User: The target is a CdiI immunity protein domain-containing protein from Oxalobacteraceae: MNDLPEPIKSILRDYCHVEWFEINELADDVRSGNRKFDVVALKEQFESMISEENDITQLVNSLTFNEFVSMDEVRSWLREIYSVVFPK

The starting binder is an antibody Fv: VH: QVQLEQSGAEVKKPGSSVKVSCKASGPHVSLYAISWVRQAPGQGLEWMGRIYLFTGTANYAQKFQGRVTFTADKSTATSYMELRSLKSEDTAVYYCARYGGIHSRTGKSVWGLGTTVTVSS VL: DIVMTQSPLSLPVIPGEPASISCRSSQSLYIEGRGTLLDWYLQKPGQSPQLLIYLVSNRSSGVPDRFSGSGSGTDFTLTISRVEAEDVGVYYCLQRFVPPGHTFGGGTKLEIK

Where do they meet?

Model: The site spans helices and loops, with acidic residues such as D14, E19, E22 and E73 alongside hydrophobic V18, W20, F21, F68 and W77. All structures and outcomes here are computed predictions, not assay measurements. H: and L: mark the binder's heavy and light chains, and unprefixed residues are the target's. Numbering is sequential along each chain.

User: What does H:T57R do?

Model: H:T57, in CDR-H2, rests against E67. The change comes out ahead in the prediction and becomes the working design, the basis and comparison for what follows. Arginine keeps that contact, hydrogen-bonds to the E67 backbone and forms a salt bridge with E73. Its reach and positive charge probably suit this acidic patch.

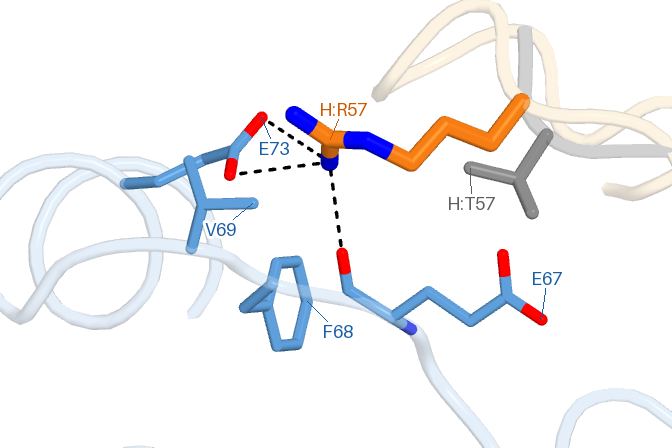
H:T57R beside E67 and E73, with the old side chain gray, the new one orange and target residues blue. Only one of the repeated predictions is pictured each time, with dashes for its possible hydrogen bonds; some don't hold up in repeat predictions, and the text doesn't count them.

User: How about H:Y32F?

Model: H:Y32, in CDR-H1, lies against F21 and hydrogen-bonds to N24. The prediction is about level, so tyrosine stays. Phenylalanine keeps F21 but lacks the hydroxyl for N24. New contacts elsewhere with V18 and E22 may compensate.

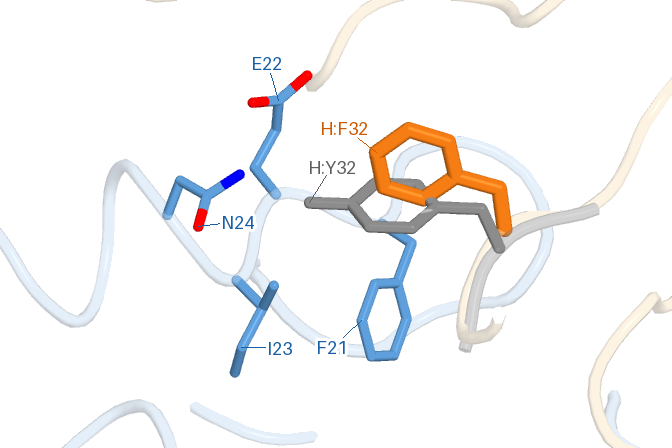
H:Y32F near F21 and N24.

User: And H:R50Y/H:R57Y?

Model: These CDR-H2 arginines form salt bridges, H:R50 with E19 and H:R57 with E73. The pair comes out behind and is dropped. H:Y50 touches V18 and E19, and H:Y57 touches E67, but neutral rings cannot keep the bridges. Lost charge is a plausible cause, though this step cannot separate the changes.

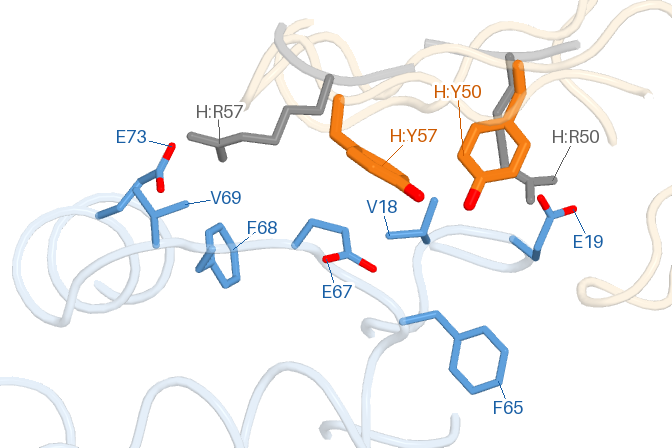
H:R50Y/H:R57Y with V18, E19, E67 and E73.

User: What happens with L:R34K?

Model: L:R34, in CDR-L1, pairs with D14 and touches W20 and the similarly charged R13. Neither version leads in the prediction, and arginine remains. Lysine keeps both the salt bridge and the like-charge neighbor, so it seems to do the same job.

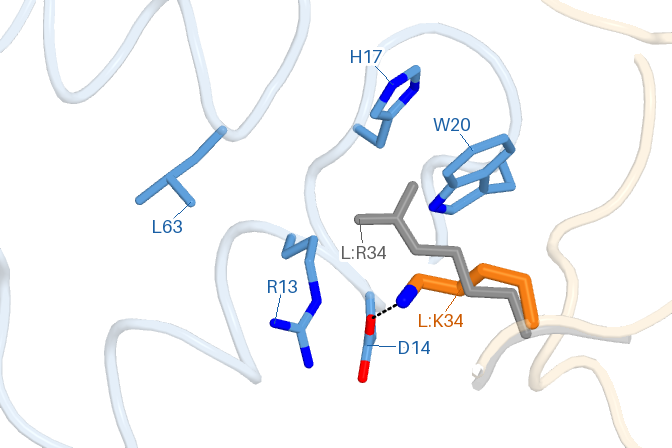
L:R34K among R13, D14 and W20.

User: What about H:R57Y alone?

Model: H:R57 engages the E67 backbone and the E73 carboxylate. Tyrosine falls behind in the prediction and is not kept. It touches E67 and hydrogen-bonds to E73, but loses the backbone bond and salt bridge. A neutral hydrogen bond appears to be an incomplete substitute.

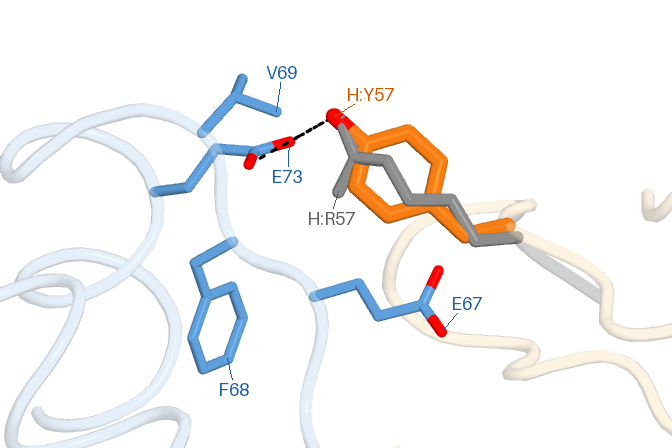
H:R57Y beside E67 and E73.

User: How does H:H103R/H:K108E fare?

Model: In CDR-H3, H:H103 sits against D14 and Y15, while H:K108 has no consistent target contact. Together the changes come out ahead, and both enter the working design. H:R103 keeps those neighbors and adds a salt bridge to D14, while H:E108 stays off the target. The bridge is a likely contributor, but neither change is tested alone.

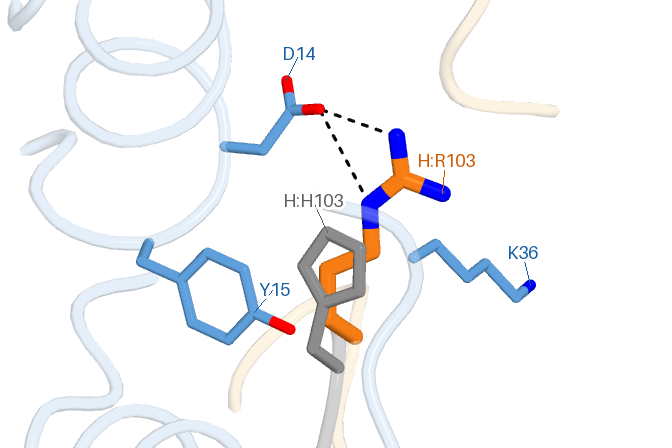
H:H103R with D14 and Y15.

User: What does H:Y32F do in this background?

Model: H:Y32 now touches I23 as well as F21, and still bonds to N24. This time phenylalanine comes out behind, so tyrosine stays. The new ring only grazes F21. The hydroxyl may help seat the ring, with a value that depends on the surrounding interface.

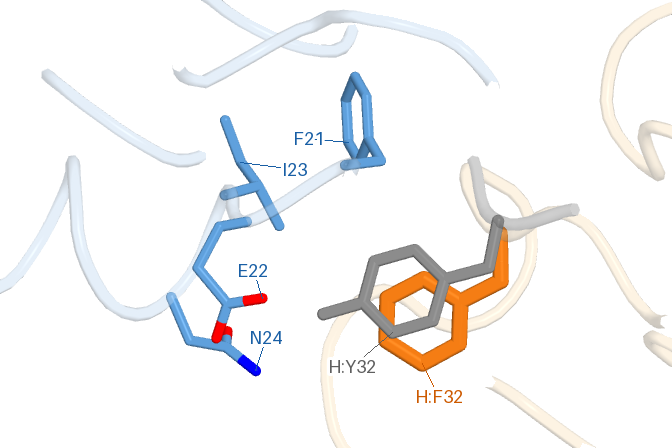
H:Y32F with F21, I23 and N24.

User: And L:H102N?

Model: L:H102, in CDR-L3, hydrogen-bonds to E19. The prediction puts asparagine ahead, and it is carried forward. It makes only faint contact with E19, while H:Y32 gains a bond to the I23 backbone and H:I102 regains contact with D14. The local contact does not explain the gain, which may be indirect.

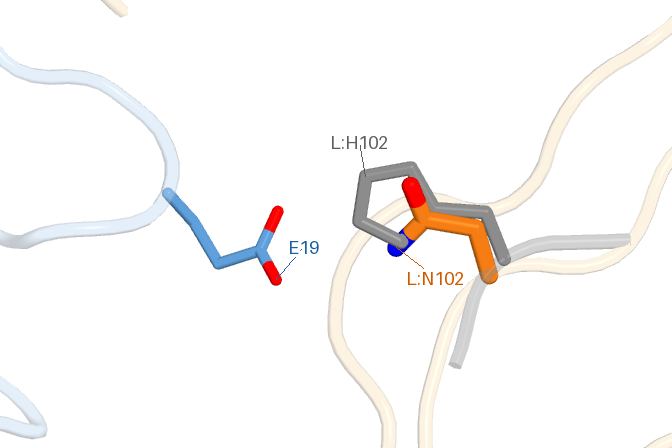
L:H102N beside E19.

User: What comes of H:R50Y/H:T106H?

Model: H:R50 pairs with E19, and H:T106, in CDR-H3, hydrogen-bonds to E25. The result is roughly even, and neither change is adopted. H:Y50 lies against V18 and E19 without the salt bridge, and H:H106 loses E25. Added packing may offset these losses, but the individual effects are unresolved.

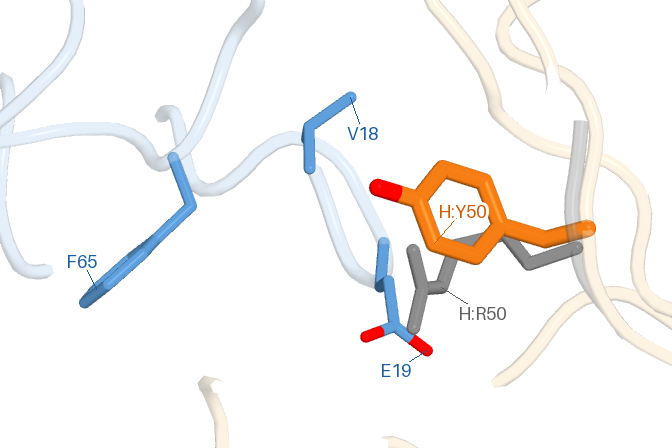
H:R50Y near V18 and E19.

User: How about L:I31Y?

Model: L:I31, in CDR-L1, makes no lasting target contact. Tyrosine comes out about level, leaving the working design unchanged. It reaches W20, while H:I102 loses D14. An extra contact evidently need not improve the whole interface.

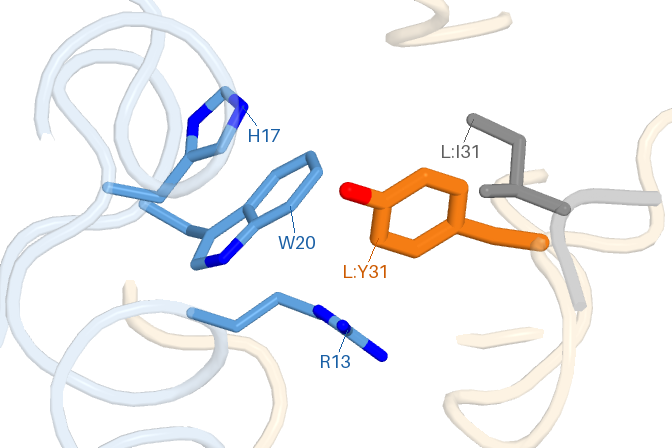
L:I31Y with R13, H17 and W20.

User: What does H:T55F do?

Model: H:T55, in CDR-H2, rests against F68. The change lands far behind in the prediction and is discarded. Phenylalanine touches F68 and E73, but H:Y52 loses F21 and N66, and H:A33 loses V18. The bulky ring probably displaces its neighbors.

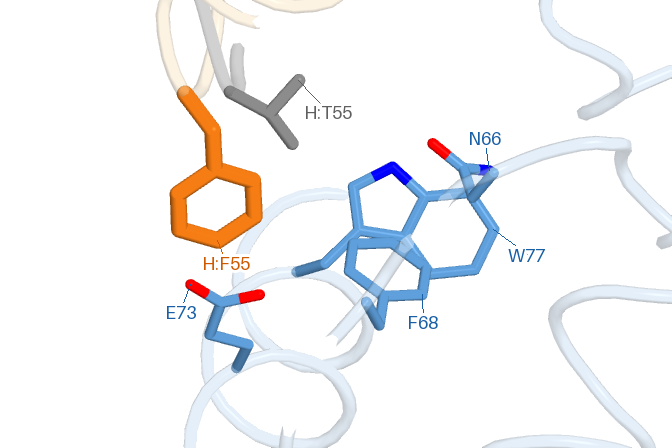
H:T55F near F68 and E73.

User: And L:G35K?

Model: L:G35, in CDR-L1, has no regular partner on the target. Lysine comes out behind, so glycine remains. Lysine finds no partner either, the binder shifts on the target, and H:Y32 loses I23. Glycine may permit a loop shape that lysine disfavors.

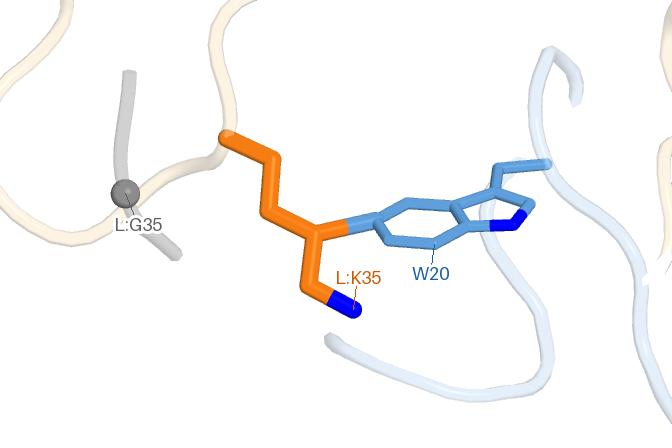
L:G35K shown with W20.

User: What happens with H:I102L?

Model: H:I102, in CDR-H3, fits against D14 and W20. Leucine ends up behind and is set aside. It touches the same residues, but CDR-H1 loses hydrogen bonds to I23 and N24. Isoleucine's branching near the backbone may position the binder better.

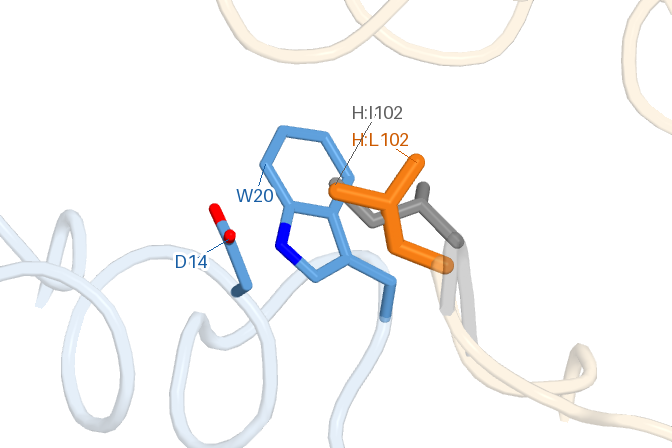
H:I102L beside D14 and W20.

User: How does H:G101F fare?

Model: H:G101, in CDR-H3, just brushes W20 and E22. The prediction places phenylalanine far behind, and glycine stays. The new residue's backbone bonds to E22, but its ring gains no packing, and H:P27 loses N24. There may be little room for bulk here.

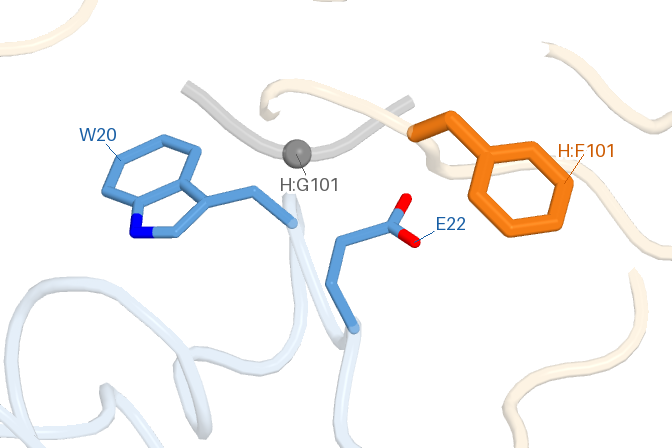
H:G101F near W20 and E22.

User: What about H:Y32V?

Model: H:Y32 lies against F21 and I23, bonding to N24 and the I23 backbone. Valine comes out far behind and is dropped. It holds none of these contacts, probably because it is too short and cannot make side-chain hydrogen bonds.

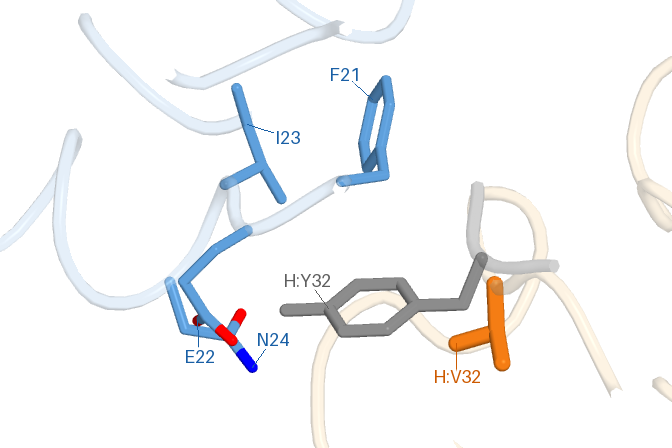
H:Y32V with F21, I23 and N24.

User: And H:I102Q?

Model: H:I102 offers a nonpolar surface to D14 and W20. Glutamine falls far behind, so isoleucine remains. The polar side chain loses W20 and only skims D14 and E22, suggesting that this spot favors hydrophobic contact with the tryptophan.

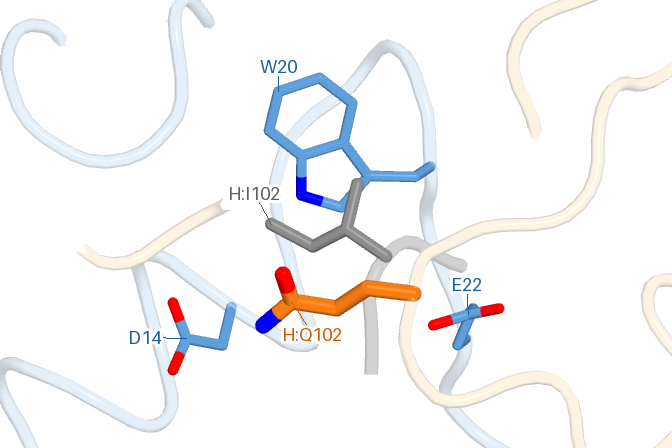
H:I102Q among D14, W20 and E22.

User: What does H:A33V/H:I102A do?

Model: H:A33, in CDR-H1, touches V18, and H:I102 touches D14 and W20. This pair is far behind in the prediction, and neither is kept. H:V33 retains V18, while H:A102 retains W20 but loses D14. Shrinking H:I102 could explain it, given that position's sensitivity, but the valine may also contribute.

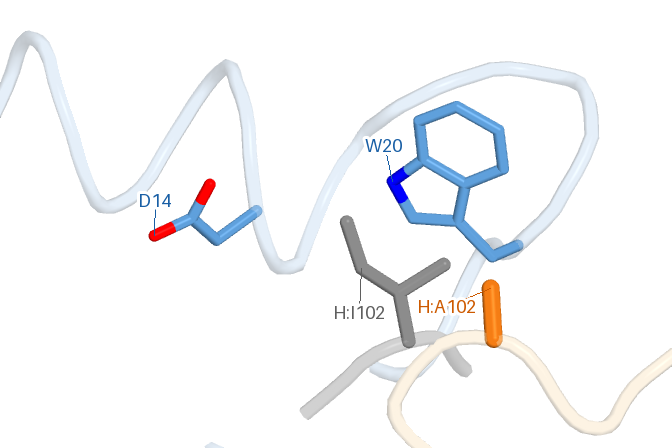
H:I102A beside D14 and W20.

User: How about H:Y52N/L:Y30L?

Model: H:Y52, in CDR-H2, touches V18, F21 and N66 and hydrogen-bonds to W77. L:Y30, in CDR-L1, has no stable target contact. The pair comes out ahead and joins the working design. H:N52 keeps V18 and bonds to N66, H:F54 gains F68 and S76, and L:L30 stays off the target. The smaller asparagine may let CDR-H2 settle closer, though the credit cannot be divided between the changes.

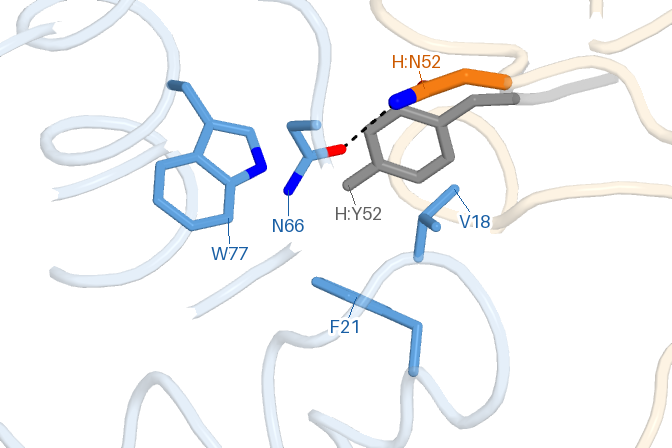
H:Y52N with V18, F21, N66 and W77.

User: Which design is best overall?

Model: The one carrying H:Y52N/H:T57R/H:H103R/H:K108E/L:Y30L/L:H102N comes out far ahead of the start, with a confidently predicted interface: VH: QVQLEQSGAEVKKPGSSVKVSCKASGPHVSLYAISWVRQAPGQGLEWMGRINLFTGRANYAQKFQGRVTFTADKSTATSYMELRSLKSEDTAVYYCARYGGIRSRTGESVWGLGTTVTVSS VL: DIVMTQSPLSLPVIPGEPASISCRSSQSLLIEGRGTLLDWYLQKPGQSPQLLIYLVSNRSSGVPDRFSGSGSGTDFTLTISRVEAEDVGVYYCLQRFVPPGNTFGGGTKLEIK

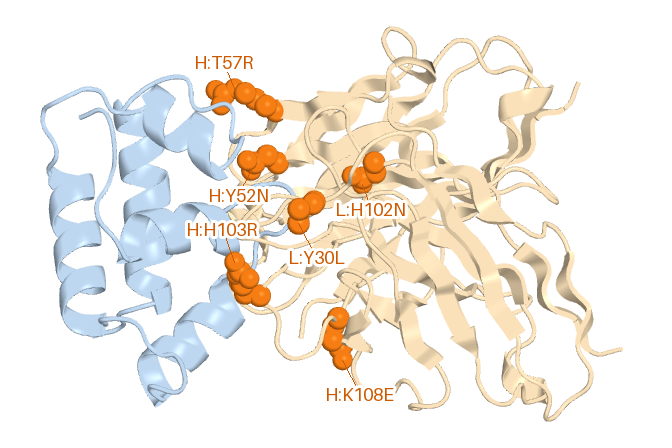
The final complex, with the target pale blue, the binder pale orange and side chains that differ from the start as orange spheres.

User: What does this target want from a binder?

Model: The predictions favor long, positive side chains that reach its acidic residues. The clearest case is H:R57 at E73. H:R103 at D14 fits the pattern, though it arrives with H:K108E. The modelled interface also pairs H:R50 with E19, H:R98 with E22, and H:R105 with E25 and D29, while L:R34 tolerates lysine.

At the hydrophobic patches, shape appears to matter. The predictions favor H:Y32, with a ring for F21 and a hydroxyl for nearby polar groups, and H:I102 against W20, where even leucine falls behind. They also favor the compact, polar L:N102, and H:N52 together with L:L30.

They disfavor bulky rings in place of H:T55 or H:G101, lysine for L:G35, valine for H:Y32, glutamine for H:I102 and tyrosine for H:R57. Added charge or size seems most useful where it meets a partner without unseating the neighboring loops.